# Mutating a nanobody against a Streptomyces allene oxide cyclase barrel-like domain-containing protein

A surface that mixes aliphatic side chains with long, charged ones poses a chemical problem: a binder must shield the nonpolar groups from water without stranding the neighbouring charges. The site considered here, on the strands and loops of an allene oxide cyclase barrel-like domain-containing protein from Streptomyces, is of this kind. Nothing is measured in the laboratory: all structures and outcomes are computed predictions.

Target sequence: MANEVQGHYEVIRLHGDLTGTKRLNDGDPETGVGNKVLITEKLSRNGSKYGFSATMCTQAGGPLKPTPENPTTQLCSGVYNLDNGQVTWQNTLAVTREGVPAPWKTAITGGTGAYENARGYILVNGEKRDYTVYLVRTSSS

Starting nanobody: QLQLVESGGGLVQAGGSMRLSCAASRNSRNFFFGWHRQAPGKQRELVAKIDHGDTDYADSVKGRFTISRDNTKNTVYLQMNSLKVEDTAVYYCAAQYILGDQDYWGQGTQVTVSS

The predicted pose of the binder on its target:
Amino acid sequence: MANEVQGHYEVIRLHGDLTGTKRLNDGDPETGVGNKVLITEKLSRNGSKYGFSATMCTQAGGPLKPTPENPTTQLCSGVYNLDNGQVTWQNTLAVTREGVPAPWKTAITGGTGAYENARGYILVNGEKRDYTVYLVRTSSS
Amino acid sequence: QLQLVESGGGLVQAGGSMRLSCAASRNSRNFFFGWHRQAPGKQRELVAKIDHGDTDYADSVKGRFTISRDNTKNTVYLQMNSLKVEDTAVYYCAAQYILGDQDYWGQGTQVTVSS
Repeated sequence: MANEVQGHYEVIRLHGDLTGTKRLNDGDPETGVGNKVLITEKLSRNGSKYGFSATMCTQAGGPLKPTPENPTTQLCSGVYNLDNGQVTWQNTLAVTREGVPAPWKTAITGGTGAYENARGYILVNGEKRDYTVYLVRTSSS
Repeated sequence: QLQLVESGGGLVQAGGSMRLSCAASRNSRNFFFGWHRQAPGKQRELVAKIDHGDTDYADSVKGRFTISRDNTKNTVYLQMNSLKVEDTAVYYCAAQYILGDQDYWGQGTQVTVSS
């Protein structure tokens, strides 16, 4: 398996196809704080299945009816379960009724297998559900 | 803002078929979609909904109606077969952003089923 290289990064380009979404409206009924959404996706690389993912976002702040001037704050985390290991990530997002302006970066918080000690970020195009994983290249070991 | 525009309604004989369309102004893959209907003097009711893995239908239309989506065209469809006079209503497309709590609604399209 050969990954694309850009400077100090190995680059993996993924596309997500949603397989499930679940909204849990257990939060504050006035503000929506505490409400969660769970998202699952099939992940492909170069048009072929490469793994799957799960994401959870929790509304941490903001109004029940967000606007661009007063968005919700979503705390999100997830895992890409890929053929050669897992990559974990976490971010916050300012979310409006229209979504999140794309693209945005999310921090890689760790990994397993091929991605043990992973560092870097994921560039997310939320509108297209395209994910570019930028892994800091490690020294040969 | 997401905008939804329904089309395809009109007059049809009982037993006939009709296909409704809902055109979304933005990338539809990030939204839940549903069709609702409201007959005169009645409350609006859910007819069908589609998420990214499942469809669900009201008992009164199950087996006769099919909801589908084409994300390349940002369009959601309702195929209505074996139409009955009781299906006469204004049909509304609804959407909700998968991370949001607020519904978007179209203006509706009239479906009239004559005997």

Numbering is sequential along each chain and follows no antibody scheme. Of the nanobody's binding loops, CDR1 initially meets target Glu98, Glu127 and Arg129, CDR2 touches target Leu18, and CDR3 spans target Arg23, Val95 and Arg97. Each step mutates the baseline, the best design so far, and is compared with it. Mutations are always in the binder and carry forward only when they yield a new baseline.

## 1. p.Asn30Gln/p.Gly53Gln

With p.Asn30Gln/p.Gly53Gln, computed binding goes down. In CDR1, Asn30 hydrogen-bonds to target Arg129 and the backbone of target Gly126 and Glu127, while Gly53 in CDR2 grazes target Thr19. The mutant cannot be placed reliably, so its contacts are unknown. A longer amide at position 30 may misalign those bonds, but either mutation could be responsible.

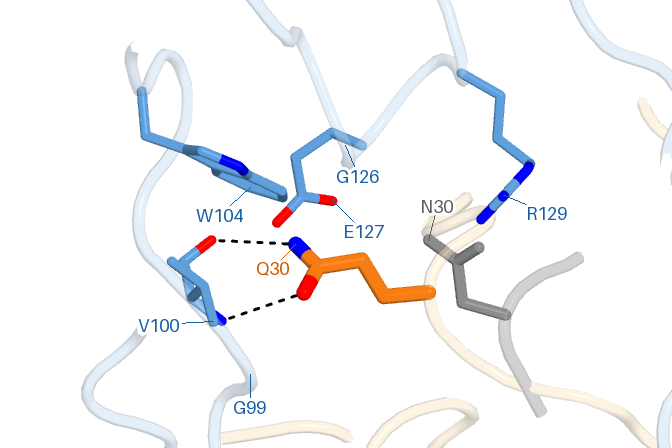
The p.Asn30Gln site, with the old side chain gray, the new one orange, and target residues including Gly126, Glu127 and Arg129 blue. Each close-up shows one of several predicted models, with close polar atoms joined by dashes; the description keeps to bonds found in a majority of the models.

## 2. p.Tyr97Phe

The CDR3 mutation p.Tyr97Phe leaves computed binding about the same, and Tyr97 stays. Both rings rest on target Val95 and Gly99, although phenylalanine lacks the backbone hydrogen bond to target Arg23. The ring appears to matter more than its hydroxyl.

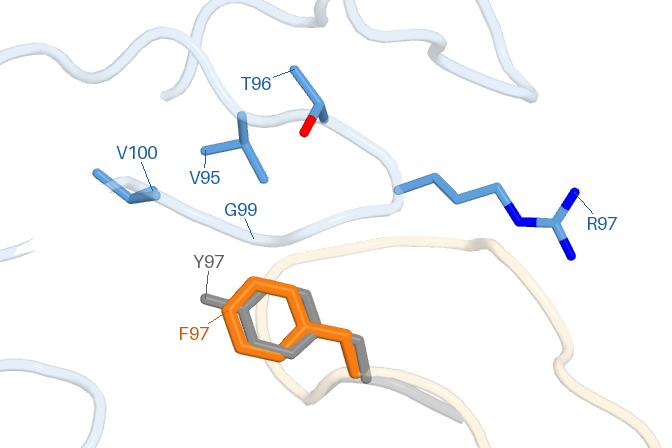
The p.Tyr97Phe site with target Val95, Arg97 and Gly99.

## 3. p.Gly53Asn

Computed binding holds steady with p.Gly53Asn, which is not kept. Glycine only brushes target Thr19, and asparagine finds no lasting partner, although binder His52 gains a hydrogen bond to the backbone of target Leu18. CDR2 seems to tolerate a small amide here without using it.

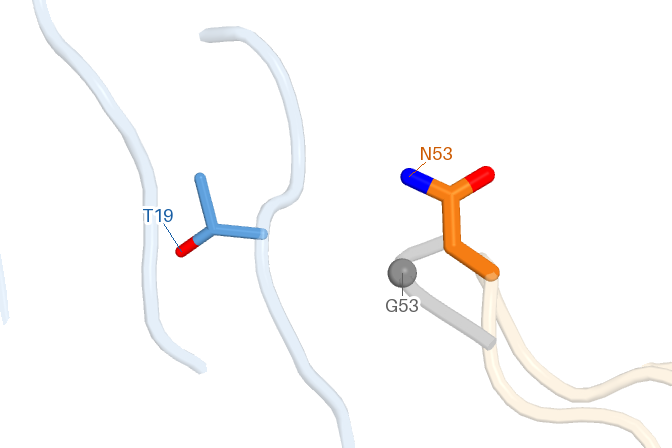
The p.Gly53Asn site beside target Thr19.

## 4. p.Tyr97Gln/p.Gly100Glu

The pair p.Tyr97Gln/p.Gly100Glu sends computed binding down. Both original CDR3 residues hydrogen-bond to target Arg23 through their backbones, and Tyr97 covers target Val95 and Gly99. No dependable arrangement is predicted for the mutant. Losing the ring and placing a carboxylate near nonpolar surface are both plausible costs, which this step cannot separate.

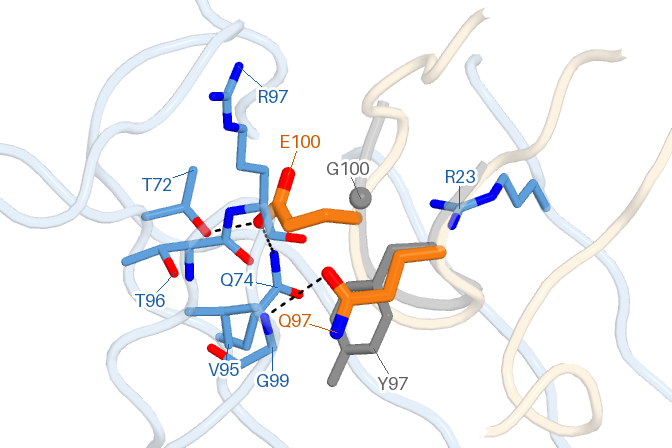
The p.Tyr97Gln/p.Gly100Glu sites with target Arg23, Val95, Arg97 and Gly99.

## 5. p.Gln96Arg

With p.Gln96Arg, computed binding goes up, giving a new baseline. Gln96 in CDR3 hydrogen-bonds to target Arg23, whereas arginine makes no persistent target contact at this stage. Elsewhere, binder Ile98 now touches target Thr21, binder Gln102 reaches target Lys65, and the backbone of binder Asp103 bonds to target Arg97. The benefit may therefore be indirect, arising from how the loop settles.

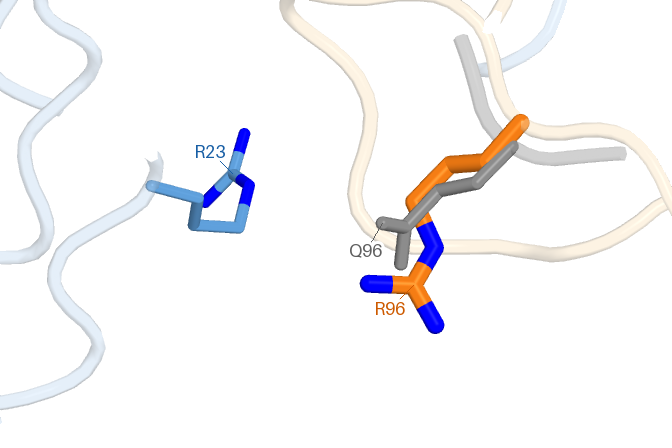
The p.Gln96Arg site beside target Arg23.

## 6. p.Asn27Met

Computed binding goes down with p.Asn27Met. Asn27 in CDR1 lies against target Glu127, a contact methionine does not maintain. Binder Ser28 picks up a hydrogen bond to that glutamate, but binder Asn30 and Tyr104 lose theirs to the backbone of target Glu127 and Arg97, respectively. A short polar residue may be better at holding CDR1 in position.

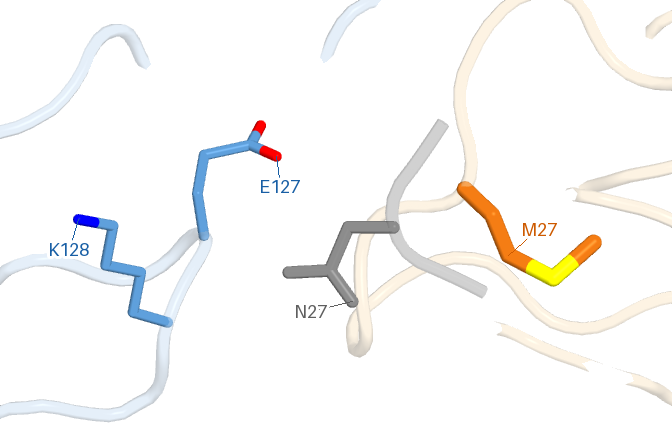
The p.Asn27Met site with target Glu127 and Lys128.

## 7. p.Leu99Val/p.Gln102Tyr

After p.Leu99Val/p.Gln102Tyr in CDR3, computed binding goes down. Leu99 nestles among target Val37, Cys57 and Val95, with its backbone bonded to target Arg23; the shorter valine meets only target Gln74. Tyr102 remains against target Arg97 but lacks glutamine's contact with target Lys65 and its hydrogen bond to the backbone of target Pro66. Either set of losses could explain the decline.

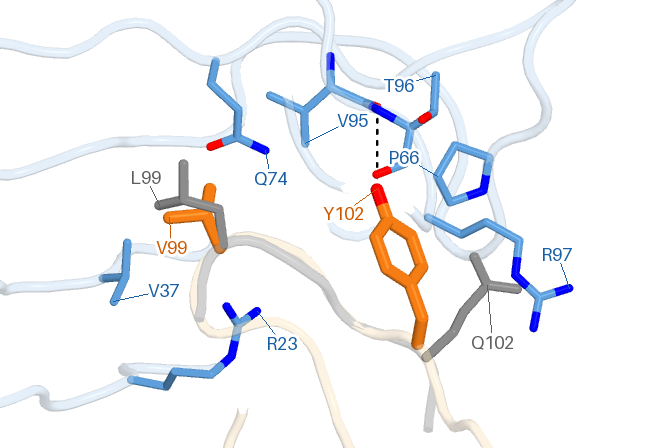
The p.Leu99Val/p.Gln102Tyr sites with target Val37, Pro66, Gln74, Val95 and Arg97.

## 8. p.Asp101Glu

The mutation p.Asp101Glu makes little difference to computed binding and is set aside. Either acid at this CDR3 position forms a salt bridge with target Arg23, and glutamate also hydrogen-bonds to target Asn35. With the charge pairing preserved, the extra reach apparently adds little.

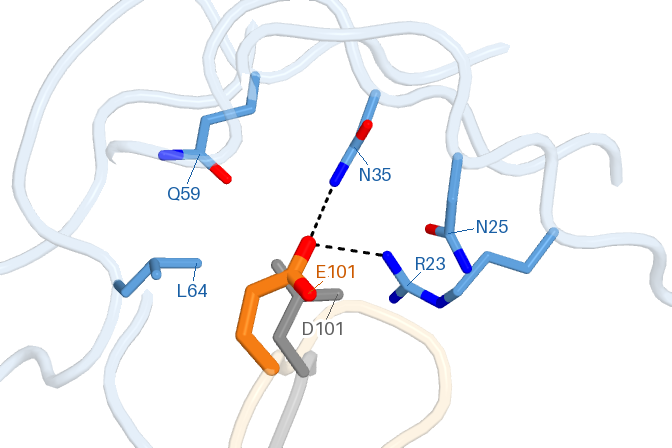
The p.Asp101Glu site with target Arg23, Asn25 and Asn35.

## 9. p.His52Ile/p.Leu99Thr

Computed binding stays level with p.His52Ile/p.Leu99Thr, so the baseline stands. In CDR2, isoleucine gives up histidine's hydrogen bond to target Thr21 and lies along target Leu18, Thr19 and Gly20. In CDR3, threonine keeps target Arg23 and Val37 as partners but trades target Cys57 and Val95 for Ile39. Gains and losses may cancel, so neither mutation is shown to be neutral alone.

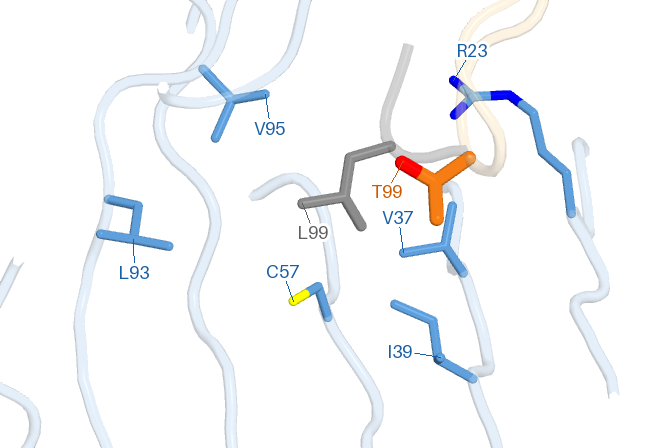
The p.Leu99Thr site with target Val37, Ile39, Cys57 and Val95.

## 10. p.Gly100Val

The mutation p.Gly100Val moves computed binding up and joins the baseline. Glycine offers only a backbone hydrogen bond to target Arg23, whereas valine fits against target Pro66, Val95, Thr96 and Arg97. The backbone of its CDR3 neighbour Leu99 also bonds to target Gln74. Filling this space with a compact nonpolar group probably outweighs the losses, which include the salt bridge from binder Asp101 to target Arg23.

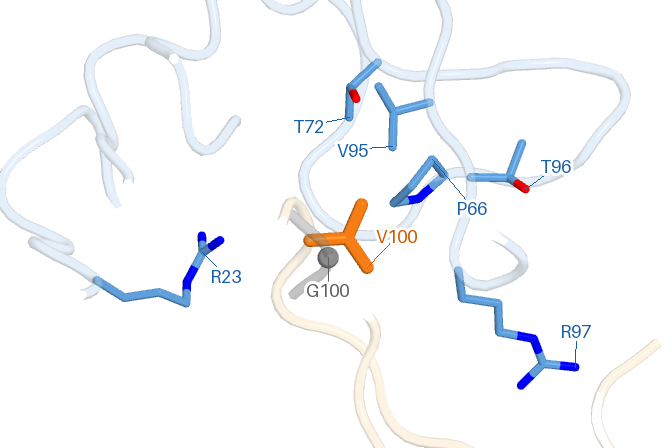
The p.Gly100Val site with target Pro66, Val95, Thr96 and Arg97.

## 11. p.Phe32Asp

Computed binding goes up with p.Phe32Asp, which is carried forward. Phe32 in CDR1 leans on target Thr21; aspartate hydrogen-bonds to it instead, and the backbone of binder Val100 gains a bond to target Arg23. A small acid plausibly suits a threonine hydroxyl and a nearby positive charge better than a phenyl ring does.

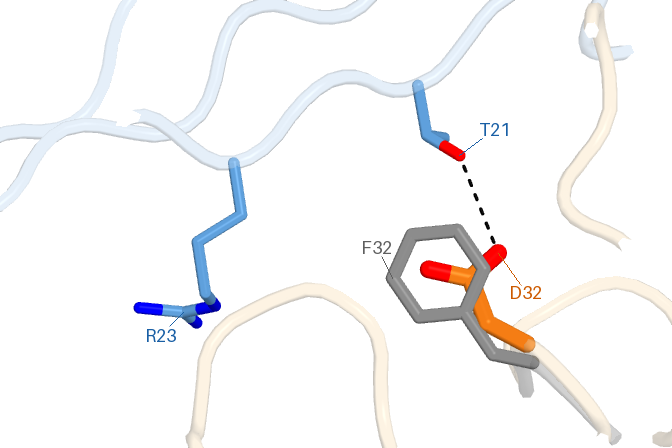
The p.Phe32Asp site with target Thr21 and Arg23.

## 12. p.Phe31Trp

With p.Phe31Trp, computed binding is essentially unchanged, and Phe31 remains. Phenylalanine scarcely reaches target Arg97, while the larger indole rests on target Glu98. Its CDR1 neighbours Asn27 and Asn30 lose contacts with target Glu127, which may offset the added surface.

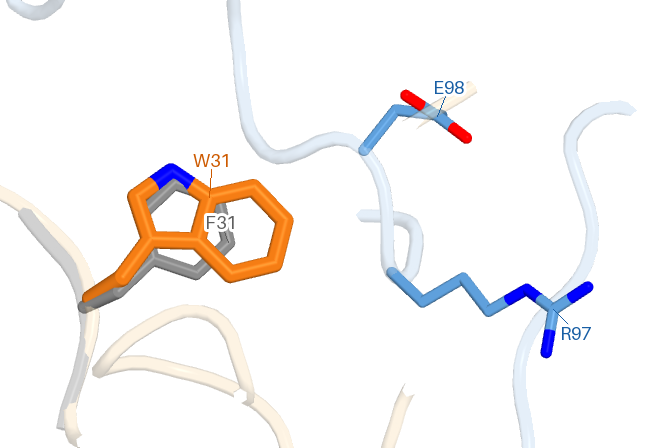
The p.Phe31Trp site with target Arg97 and Glu98.

## 13. p.Ile98Ser/p.Gln102Trp

The pair p.Ile98Ser/p.Gln102Trp sends computed binding sharply down. In the baseline CDR3, Ile98 sits against target Thr21 and Ile39, and Gln102 against target Lys65 and Arg97. The mutant's placement is too uncertain to interpret. Serine may leave nonpolar surface uncovered, or tryptophan may crowd the target's loops, but neither effect is isolated.

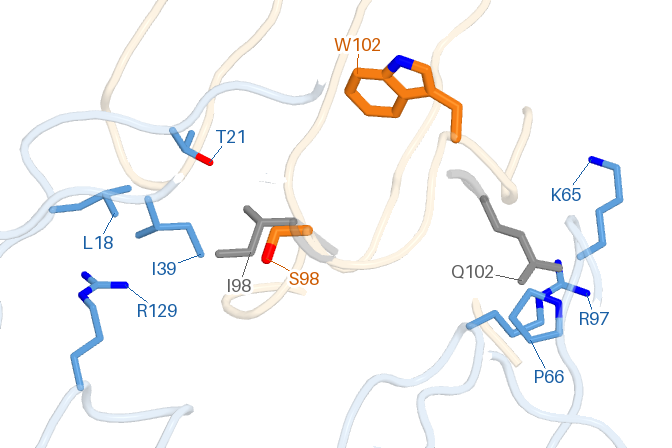
The p.Ile98Ser/p.Gln102Trp sites with target Thr21, Ile39, Lys65 and Arg97.

## 14. p.Asn30Asp

Following p.Asn30Asp in CDR1, computed binding goes down. Aspartate forms a salt bridge with target Arg129 but loses asparagine's hydrogen bonds to the backbone of target Gly126 and Glu127. Binder Asn27 also lets go of target Glu127. An amide can donate hydrogen bonds to backbone carbonyls and a carboxylate cannot, which probably counts for more here than charge pairing.

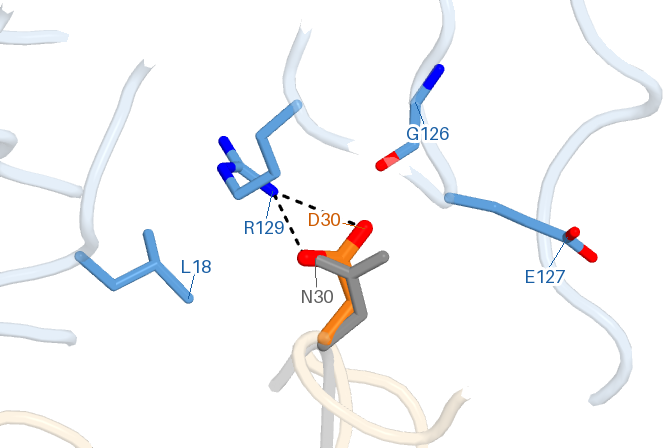
The p.Asn30Asp site with target Gly126, Glu127 and Arg129.

## 15. p.Arg29Ile/p.Gln102Asp

With p.Arg29Ile/p.Gln102Asp, computed binding goes up, and both mutations enter the baseline. In CDR1, isoleucine drops arginine's hydrogen bond to the backbone of target Glu127 and lies along target Lys128 and Arg129. In CDR3, aspartate stays against target Lys65 and Arg97 and adds a salt bridge to the lysine. Both mutations make the binder less positive near basic target residues, which may compensate for CDR1's looser hold on target Glu127. Their separate contributions are unknown.

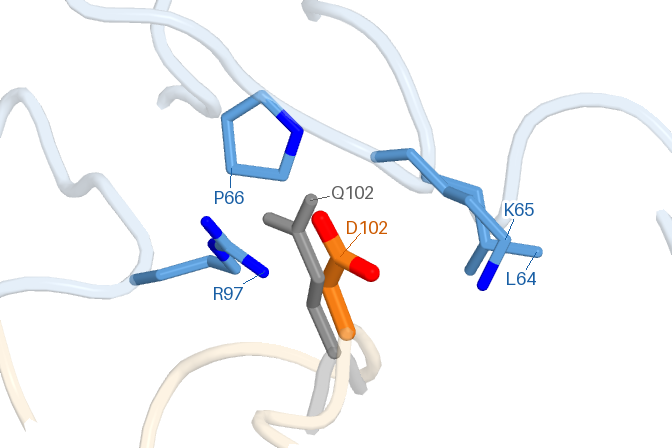
The p.Gln102Asp site with target Lys65, Pro66 and Arg97.

## 16. p.Asp101Glu

On the current baseline, p.Asp101Glu again leaves computed binding about level and is not retained. Asp101 now only skims the target, while glutamate restores the salt bridge to target Arg23, hydrogen-bonds to target Asn25 and touches target Leu64. These contacts do not explain the absence of a gain.

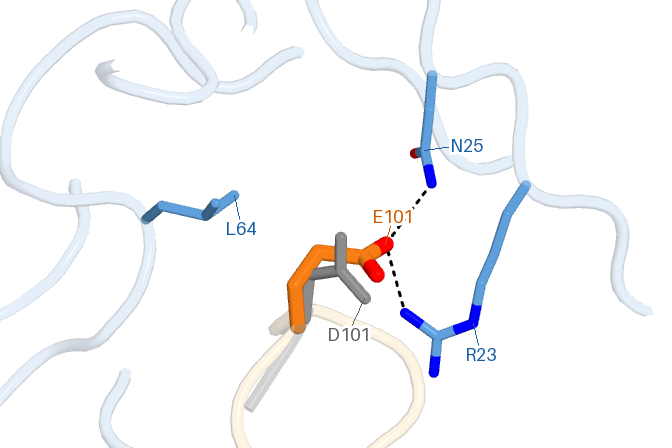
The p.Asp101Glu site with target Arg23, Asn25 and Leu64.

## 17. p.Gly53Tyr

Computed binding goes down with p.Gly53Tyr. Glycine lightly meets target Thr19 and Gly20; tyrosine rests on that threonine, but a salt bridge that the baseline now has between binder Asp32 and target Arg23 disappears. Bulk in CDR2 may shift the binder enough to disturb CDR1.

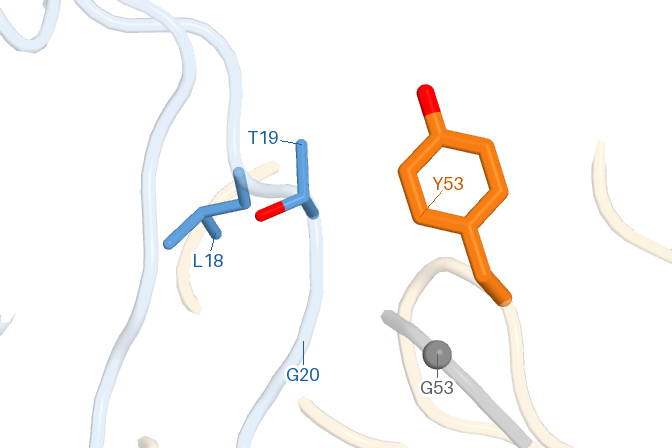
The p.Gly53Tyr site with target Leu18, Thr19 and Gly20.

## 18. p.Gly53Leu/p.Leu99Met

The combination p.Gly53Leu/p.Leu99Met brings computed binding down. Leu53 in CDR2 finds no stable partner, while Met99 in CDR3 keeps target Cys57 and Val95 but leans on target Gln74 in place of Val37. Binder Asp32 and Ile98 both lose contacts with target Thr21. The disturbance of Asp32 recalls step 17, although methionine could also contribute.

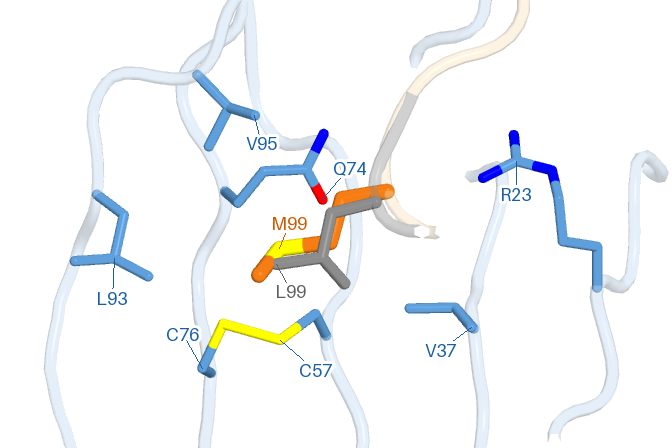
The p.Leu99Met site with target Val37, Cys57, Gln74 and Val95.

## The resulting design

The best design is the baseline from step 15, carrying p.Arg29Ile/p.Phe32Asp/p.Gln96Arg/p.Gly100Val/p.Gln102Asp. Its computed binding is far above that of the starting nanobody, and its interface is predicted with confidence.

Final sequence: QLQLVESGGGLVQAGGSMRLSCAASRNSINFDFGWHRQAPGKQRELVAKIDHGDTDYADSVKGRFTISRDNTKNTVYLQMNSLKVEDTAVYYCAARYILVDDDYWGQGTQVTVSS

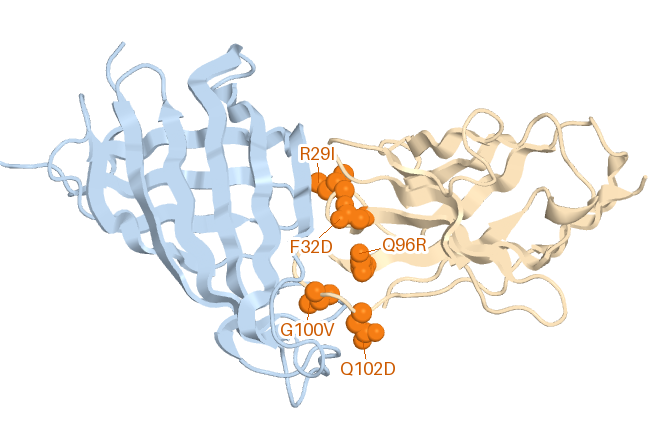
The whole final complex, with the target pale blue, the binder pale orange and the side chains that differ from the start as orange spheres.

## What the predictions favor

The predictions favor a nonpolar CDR3 centre: an aromatic ring at binder position 97 over target Val95 and Gly99, isoleucine at 98 against target Thr21, leucine at 99 among target Val37, Cys57 and Val95, and valine at 100 beside target Pro66. The backbone of this stretch hydrogen-bonds to target Arg23 and Gln74. Evidence for positions 98 and 99 comes only from paired mutations, one of which tolerates threonine at 99.

Around this centre, short polar side chains are favored. Binder Asn30 bonds to target Gly126 and Arg129, binder Asp32 engages target Thr21 and Arg23, and asparagine outperforms methionine at 27. Binder Asp102, opposite target Lys65, is favored jointly with Ile29. Binder Arg96 helps despite ending up near the like charge of target Arg23, so charge matching alone is an incomplete guide.

The predictions argue against an acid at binder position 30 and bulk at 53, and less certainly against large aromatics at 102 or polar replacements at 97 and 98. Enlarging residues 31 or 101 adds contacts without raising computed binding, so a new contact should always be weighed against what happens to the rest of the interface.